# Editing a nanobody against the Thoeris protein ThsB

A tryptophan on a loop was the landmark of this site, with binder side chains gathered around it from the outset. It belonged to the target, a Thoeris ThsB TIR-like domain-containing protein from Bacillota, and the binder was a 120-residue nanobody. All structures and effects on binding here were computed by a predictive model, and none was measured.

Target sequence: MPSLKTYDLFISHAWLYGDDYDNLINLLDKASYFYYRNYSAPKEKPLAISNNAFDYQIKEAIDKKIKPVNCVIILGGMYAHRKWMKYELEAAKKLRKPIIIVAPRGQERMPIELQQYPVVRWNTDSIITAIRQLSR

Starting nanobody: QVQLVETGGGLVQAGGSLRLSCAASGNISSIFGMGWFRQAPGKQRELVAAIFGHGIIAYADSVKGRFTISRDNTKGSVYLQMNSLKPEDTAVYYCAAGVGGGDDSDFAYWGRGTQVTVSS

Predicted structure:
Amino acid sequence: MPSLKTYDLFISHAWLYGDDYDNLINLLDKASYFYYRNYSAPKEKPLAISNNAFDYQIKEAIDKKIKPVNCVIILGGMYAHRKWMKYELEAAKKLRKPIIIVAPRGQERMPIELQQYPVVRWNTDSIITAIRQLSR
Amino acid sequence: QVQLVETGGGLVQAGGSLRLSCAASGNISSIFGMGWFRQAPGKQRELVAAIFGHGIIAYADSVKGRFTISRDNTKGSVYLQMNSLKPEDTAVYYCAAGVGGGDDSDFAYWGRGTQVTVSS
């Protein structure tokens, strides 16, 4: 029998207009016997942001989203902000979270910073298997 | 460079609604956040609402519960739905985009602005 464990996930993605995030969510939602919570979803309560501390407050908000998760999923598509991808990777490493890279779709290059992590193909079985194996 | 174009401003009676749109073009892959600021005559520009990566959202206290910021990932547009408008909301509204990171965490790119006038 598949595990009844619910996986707490942080899914990193670029700001750009792509539907890779939505496609991944649809893929995970349709997977049989796979249960998860999406910690990348917008917060219900807005943050207070001062003019002098946007970076600090953004980092704190990202840390709060990553702290409770079982693993961090990086969509290896277009690279919108290398600084913030680096910060997410560093936060995941500091908090000792497993990191899974979903391979870029098409001919997109994988950023060198991501090449050291497990890479999975863009399909349900590969992604779900990696989440279950690395999030034990 | 990033270019920002606001639309949707106008004249509306108190209690009414308006929806502002901001289209971003150019090197938009560097943007981490977009938002709306406003400036009334004789006042300093103030943050109204901003949306950042991972759906991190900020509102000014004066607009909480009345204004909603949202993003359309397929168009790269940011919207501000303004409900229950008051004469105090009268201002030029500016779209702004920030790249974030290091010493450049402020919003670096600004639109021309769109006038919102709320009559009593």

Numbering runs sequentially along each chain, without an antibody scheme. At the start, target Trp15 lay against binder Ile31 and Met34 in CDR1 and Arg71 and Val78 in the framework. CDR2 covered a patch including target Leu47, Ile58, Lys65 and Glu88, while CDR3 reached target Phe54. Each design was built from, and compared with, the best one so far, called the parent.

## Phe107Gly

Binder Phe107 in CDR3 rested against target Phe54, and this edit removed its side chain. The design underperformed the parent in silico and was dropped. No reliable bound arrangement emerged, so the explanation is an inference: glycine could not replace the nonpolar surface shared between the aromatic rings.

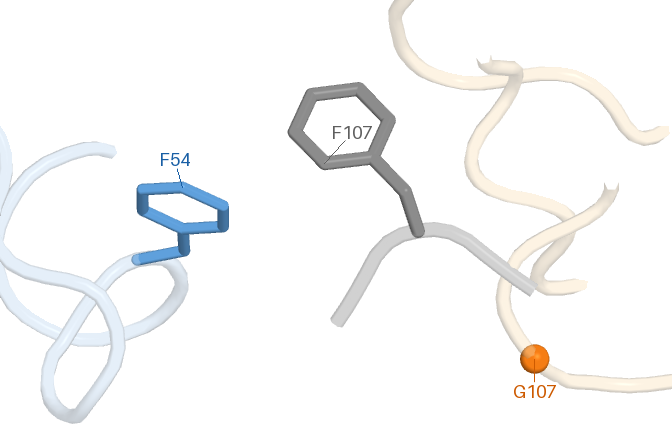
Phe107Gly overlaid on the parent's pose, with the old side chain in gray, the new residue in orange and target Phe54 in blue. These views use one predicted model apiece and draw its polar contacts as dashes; the description keeps to bonds found in a majority of the models.

## Phe107Glu

The same ring beside target Phe54 was exchanged for a negatively charged glutamate. This design was expected to be a weaker binder, and the parent stayed. Its placement was uncertain, but a carboxylate is costly to take out of water and was probably a poor partner for a phenyl ring.

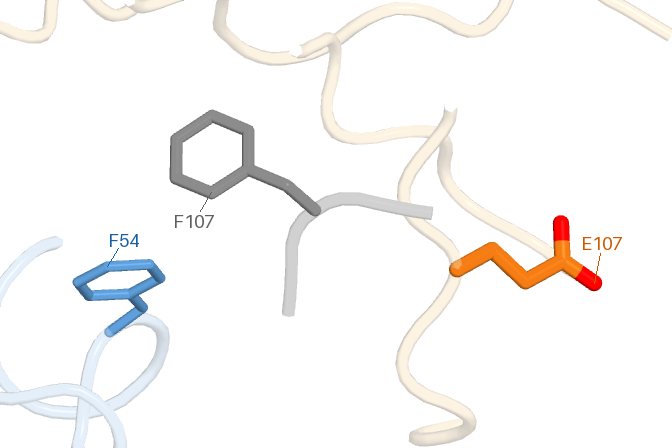
Phe107Glu superimposed on the parent's pose beside target Phe54.

## Gly53Arg

Binder Gly53 in CDR2, which only grazed target Trp15, became arginine. The design outperformed the starting nanobody in silico and became the parent.

Arg53 formed a salt bridge with target Glu88, hydrogen-bonded to the backbone of target His13, and lay against target Ala14, Trp15, Trp84 and Met85. Binder Arg71 gained a hydrogen bond to the target Trp15 backbone and contact with target Tyr17, whose backbone also paired with that of binder Asn73. Arginine probably suited this spot because its long stem could occupy space between the tryptophans while its positive tip reached the glutamate.

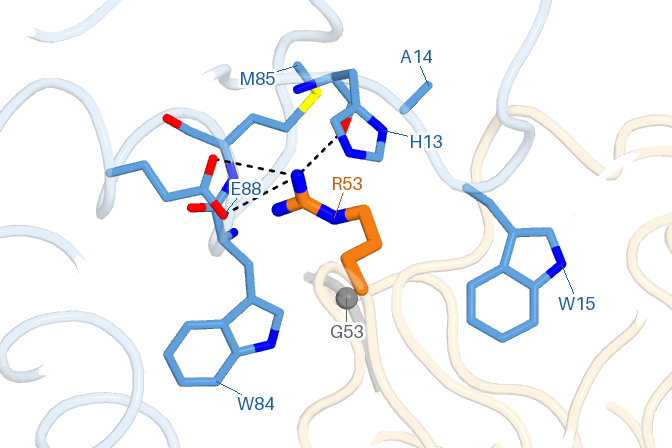
Gly53Arg among target His13, Ala14, Trp15, Trp84, Met85 and Glu88.

## Ile31Thr + Phe107Leu

Binder Ile31, against target Trp15, became the smaller, more polar threonine, while binder Phe107, against target Phe54, became leucine. The pair underperformed in silico and was not kept. The model could not place this nanobody with confidence. Both edits reduced nonpolar surface next to a target ring, so either could have been responsible.

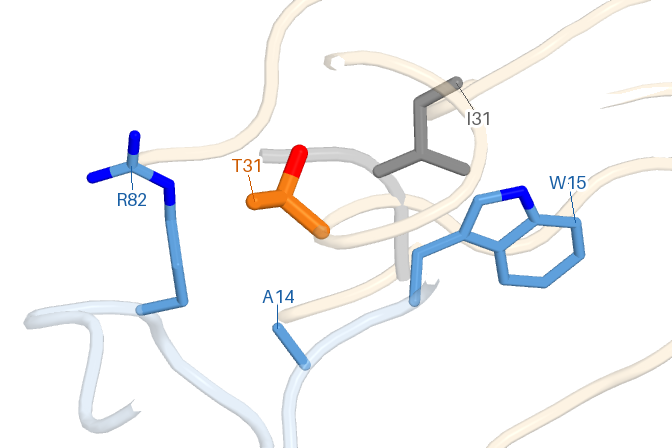
Ile31Thr on the parent's pose, near target Ala14, Trp15 and Arg82.

## Ala58Pro

Proline replaced binder Ala58, a CDR2 residue touching target Leu47 and Ile49. The result was expected to be a much weaker binder and was discarded. There was no dependable complex to inspect, but in the parent the flanking binder residues, Ile57 and Tyr59, made backbone hydrogen bonds with that target loop. Proline restricts backbone angles and lacks an amide hydrogen, so it may have distorted this stretch of the nanobody.

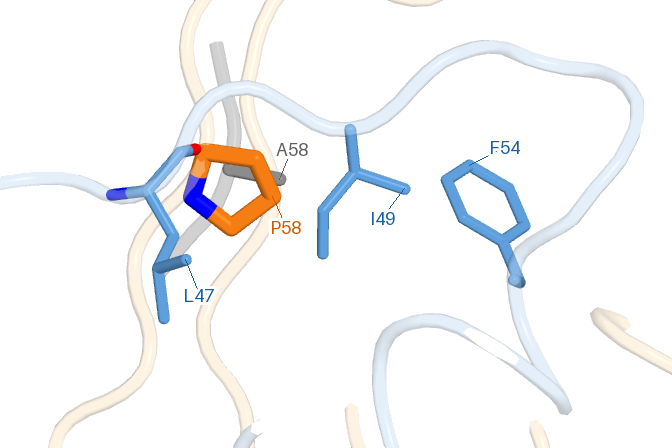
Ala58Pro with target Leu47, Ile49 and Phe54.

## Tyr59Lys + Val99Ile

Binder Tyr59, which leaned on target Pro46 and paired its backbone with target Leu47 and Ile49, became lysine. In CDR3, Val99, in marginal contact with target Arg82, became isoleucine. The design performed about level with the parent in silico, and the parent was retained.

Lys59 only brushed target Ile49, Ile99 only brushed target Trp84, and binder Leu47 lost its contact with target Ile49. The contacts did not explain why these losses cost so little.

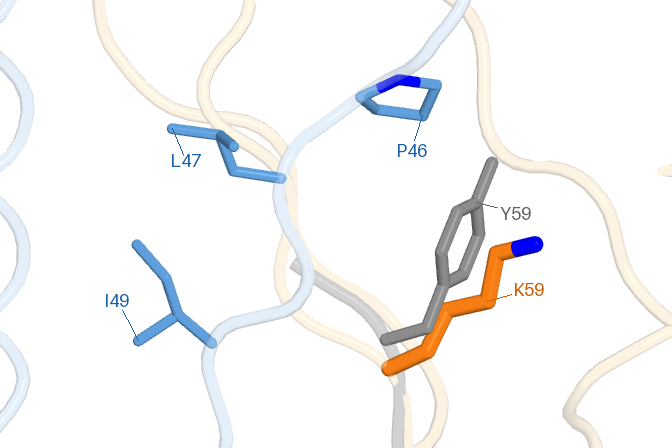
Tyr59Lys alongside target Pro46, Leu47 and Ile49.

## Ser30Arg + His54Leu

Binder Ser30 in CDR1, just within reach of target Arg82, became arginine, and His54 in CDR2 became leucine. That histidine had touched target Phe10, His13, Ser40, Lys65 and Glu88, with hydrogen bonds to His13 and Glu88 and another from its backbone to Lys65. A weaker binder was predicted, so neither edit was carried forward.

No trustworthy pose was available. Leucine cannot make histidine's side-chain hydrogen bonds, and Arg30 may have been repelled by target Arg82, but the two effects could not be separated.

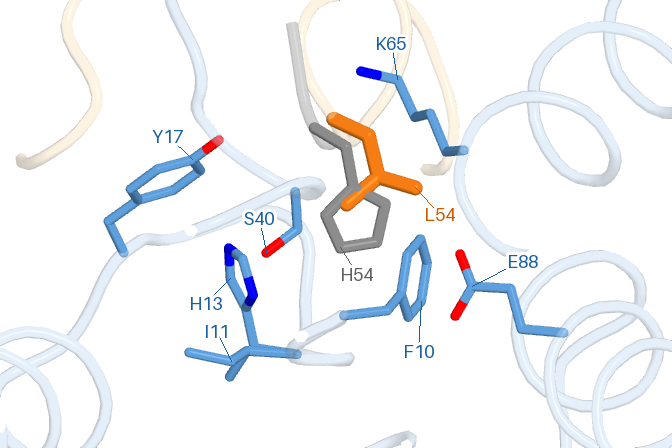
His54Leu amid target Phe10, His13, Ser40, Lys65 and Glu88.

## Arg53Gly + Gly98Val

This design returned binder Arg53 to glycine, removing the side chain that reached target Glu88, Trp15 and Trp84. It also put valine at Gly98 in CDR3, which had no consistent target contact. It underperformed in silico, leaving the parent in place. The binding mode was unresolved. Losing the salt bridge was a plausible cause, although valine might also have altered the shape of CDR3.

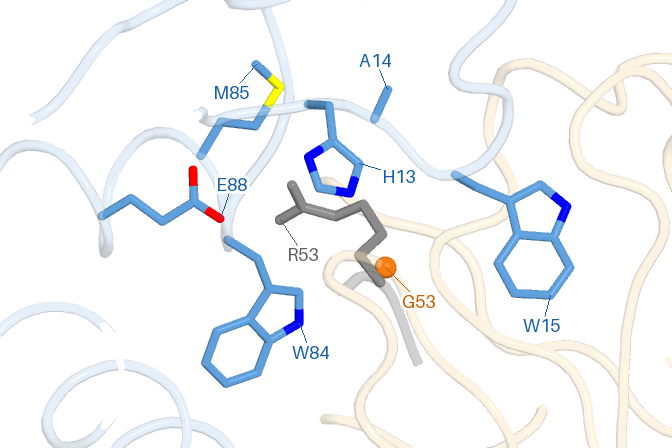
Arg53Gly with target His13, Trp15, Trp84, Met85 and Glu88.

## Ser30Gly + Phe32Leu

Both edits fell in CDR1, where binder Ser30 skimmed target Arg82 and Phe32 sat against target Trp84. With glycine and leucine in their places, the design underperformed by a wide margin in silico and was set aside. The model found no convincing way to seat it. A more flexible loop, a poor fit of leucine beside the tryptophan, or both might have been to blame.

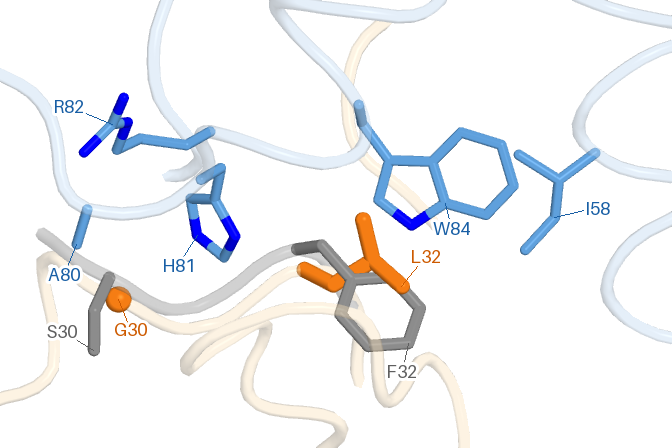
Phe32Leu and Ser30Gly near target Ile58, His81, Arg82 and Trp84.

## Ile31Lys + Ile51Thr

Binder Ile31 pressed against target Trp15, while Ile51 in CDR2 touched it only lightly. They became lysine and threonine, respectively. The design was expected to bind more weakly and was not adopted. Its new contacts could not be assigned, but both edits made the surroundings of the indole ring more polar, which probably suited it less well.

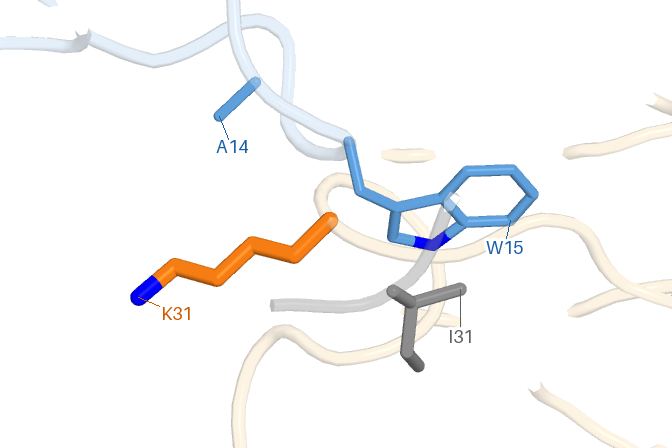
Ile31Lys overlaid on the parent's pose, with target Ala14 and Trp15.

## Gly33Ala + Ala58Gly

A methyl group was added at binder Gly33 in CDR1, on the fringe of target Trp15, and removed from binder Ala58, which contacted target Leu47 and Ile49. This combination outperformed the parent in silico, and both edits were carried forward with Arg53.

Ala33 still only grazed target Trp15, and Gly58 kept faint contact with target Leu47 and Ile49. The gains appeared in the framework, where the backbones of binder Arg45 and Leu47 formed hydrogen bonds to target Asn51. The nanobody may have settled a little differently against that loop, though neither edit could be credited alone.

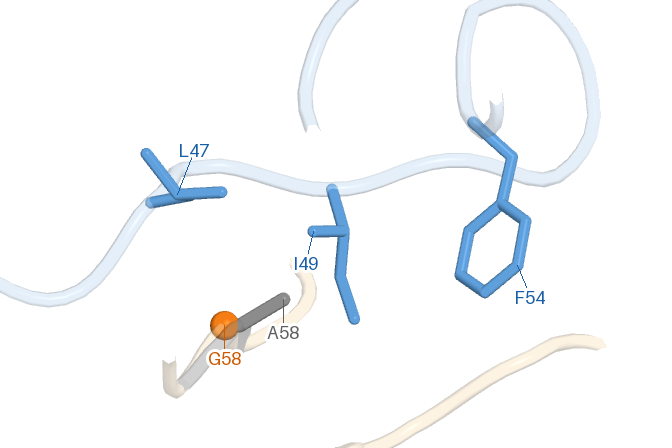
Ala58Gly next to target Leu47, Ile49 and Phe54.

## His54Arg

Arginine replaced binder His54, which was nestled among target Phe10, Ser40 and Lys65 and hydrogen-bonded to target His13 and Glu88. The design was expected to be a far weaker binder, and histidine stayed.

Arg54 hydrogen-bonded to target His13 and touched target Tyr21 and Ser40, but the contacts with Phe10, Lys65 and Glu88 were gone. The longer side chain apparently could not fit where the compact ring had. A nearby glutamate was therefore no guarantee that an added arginine would form a salt bridge.

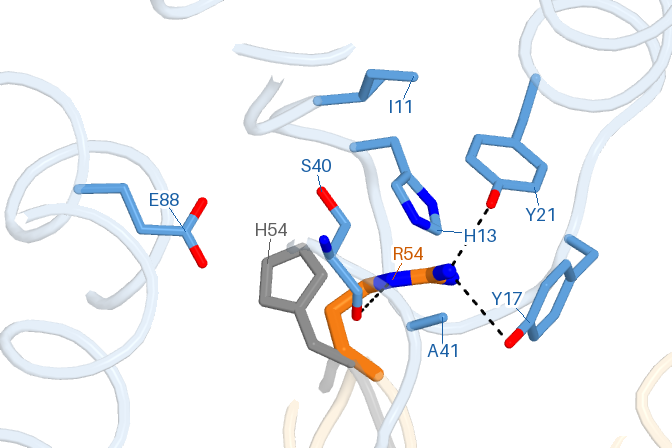
His54Arg with target His13, Tyr17, Tyr21, Ser40 and Glu88.

## Phe52Gly + Phe107Gly

Binder Phe52 in CDR2 lay against target Phe54 and Ile58, and binder Phe107 also met Phe54. Both became glycine. The design underperformed heavily in silico and was dropped, with no credible pose. The loss exceeded that from Phe107Gly alone, suggesting that Phe52 helped cover this hydrophobic patch, although the two designs had different parents.

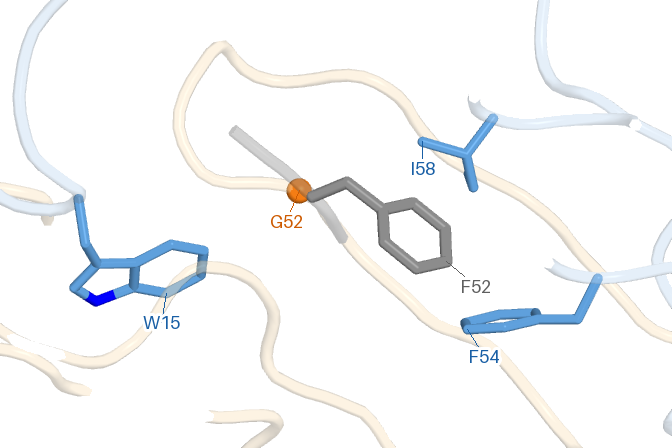
Phe52Gly placed on the parent's pose, with target Trp15, Phe54 and Ile58.

## Ala33Val

Binder Ala33, in glancing contact with target Trp15, was enlarged to valine. The prediction was for a weaker binder, so alanine was kept.

Val33 reached target Phe54, and binder Arg53 picked up contacts with target Ala14 and Trp15. Binder His54 gained contact with target Ser12 but lost target Ser40 and His13, including the hydrogen bond to the latter. The branched side chain may have shifted the nanobody enough to unsettle His54, outweighing the added packing.

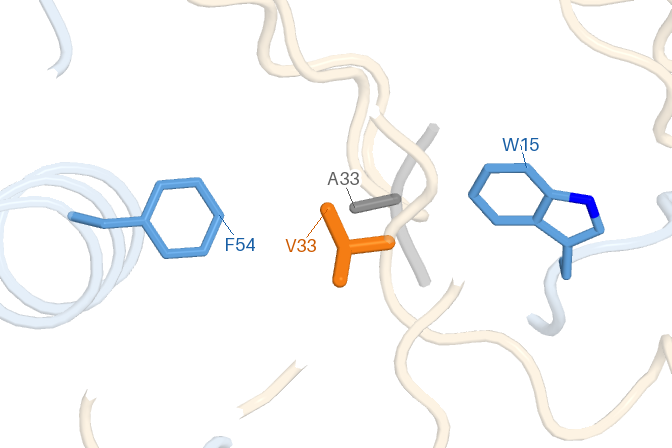
Ala33Val with target Trp15 and Phe54.

## Phe32Lys + Asp106Glu

Binder Phe32, against target Trp84, became lysine. Asp106 in CDR3, whose negative charge sat close to that of target Asp55, became glutamate. The design was expected to be a stronger binder and took over as parent.

Lys32 only skimmed target Trp15, and Glu106 had no persistent target contact. Elsewhere, binder Phe52 gained contact with target Ile49, binder Ile56 with target Ile62, and binder Ile57 with target Pro46, while Arg53 lost its hydrogen bond to the target His13 backbone. Reduced charge repulsion and closer CDR2 packing were plausible reasons, but the edits were not tested separately. An aromatic ring at binder position 32 was evidently dispensable in this setting.

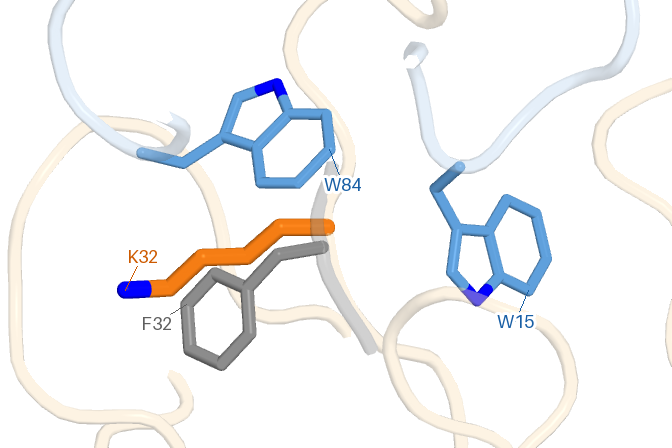
Phe32Lys near target Trp15 and Trp84.

## Arg53Gly

Binder Arg53, now resting on target Trp84 and salt-bridged to target Glu88, was returned to glycine with no accompanying edit. The design greatly underperformed in silico, and arginine was retained. Although no reliable complex was obtained, this comparison isolated the position and supported the inference that its charge pairing and packing anchored the interface.

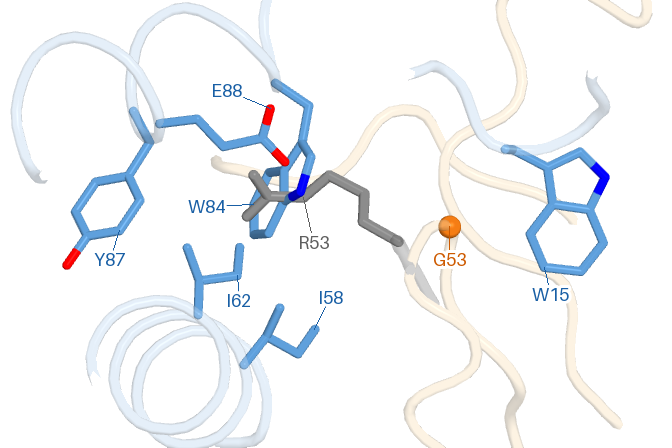
Arg53Gly surrounded by target Trp15, Ile58, Ile62, Trp84, Tyr87 and Glu88.

## Ile56Tyr + Phe107Tyr

Tyrosine replaced both binder Ile56, tucked among target Leu47, Ala61, Ile62 and Lys65, and binder Phe107, by now only lightly touching target Phe54. A much weaker binder was expected, and the parent stood. The pose was too uncertain to interpret. Tyrosine may have been too bulky for the recess around position 56, though the added hydroxyl at 107 could also have contributed.

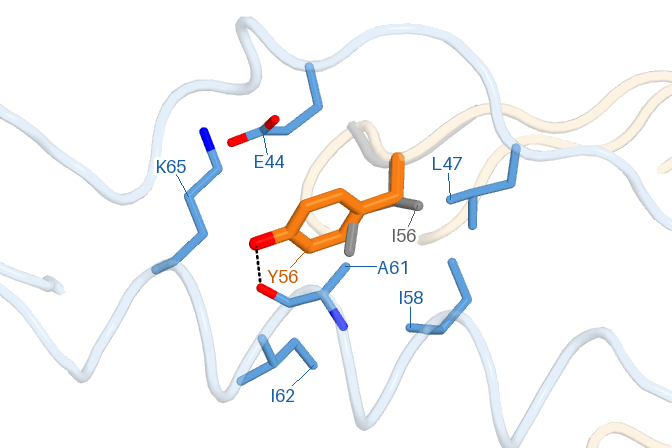
Ile56Tyr among target Leu47, Ile58, Ala61, Ile62 and Lys65.

## Phe32Lys + Gly33Ala + Gly53Arg + Ala58Gly + Asp106Glu

The best design overall carried these five edits. It far outperformed the starting nanobody in silico, although its interface was predicted with only moderate confidence.

Final nanobody: QVQLVETGGGLVQAGGSLRLSCAASGNISSIKAMGWFRQAPGKQRELVAAIFRHGIIGYADSVKGRFTISRDNTKGSVYLQMNSLKPEDTAVYYCAAGVGGGDDSEFAYWGRGTQVTVSS

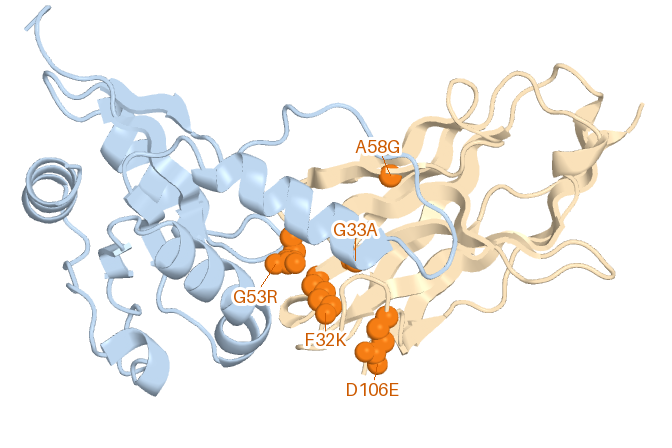
The whole final complex, with the target in pale blue, the binder in pale orange and side chains that differ from the start as orange spheres.

## What the predictions favored

The predictions favored an interface built around binder CDR2. The clearest preferences were arginine at 53, long enough to lie along target Trp84 and reach Glu88, and a compact histidine at 54, hydrogen-bonding to target His13 and Glu88. Around that polar core, the model favored nonpolar cover: binder Ile31 on target Trp15, binder Phe52 and Phe107 toward target Phe54, and binder Ile56 between target Leu47 and the adjacent helix. Of those four, only Phe107 was edited alone.

Small residues did best at binder positions 33 and 58, where alanine and glycine were favored as a pair. Lysine at 32 and glutamate at 106 were likewise supported only together.

The single edits to avoid were glycine at 53, arginine at 54, proline at 58, valine at 33, and glycine or glutamate at 107. With less certainty, the paired edits also argued against replacing the isoleucines beside target Trp15 with polar residues, removing the ring at binder position 52, or crowding position 56 with a bulky aromatic side chain.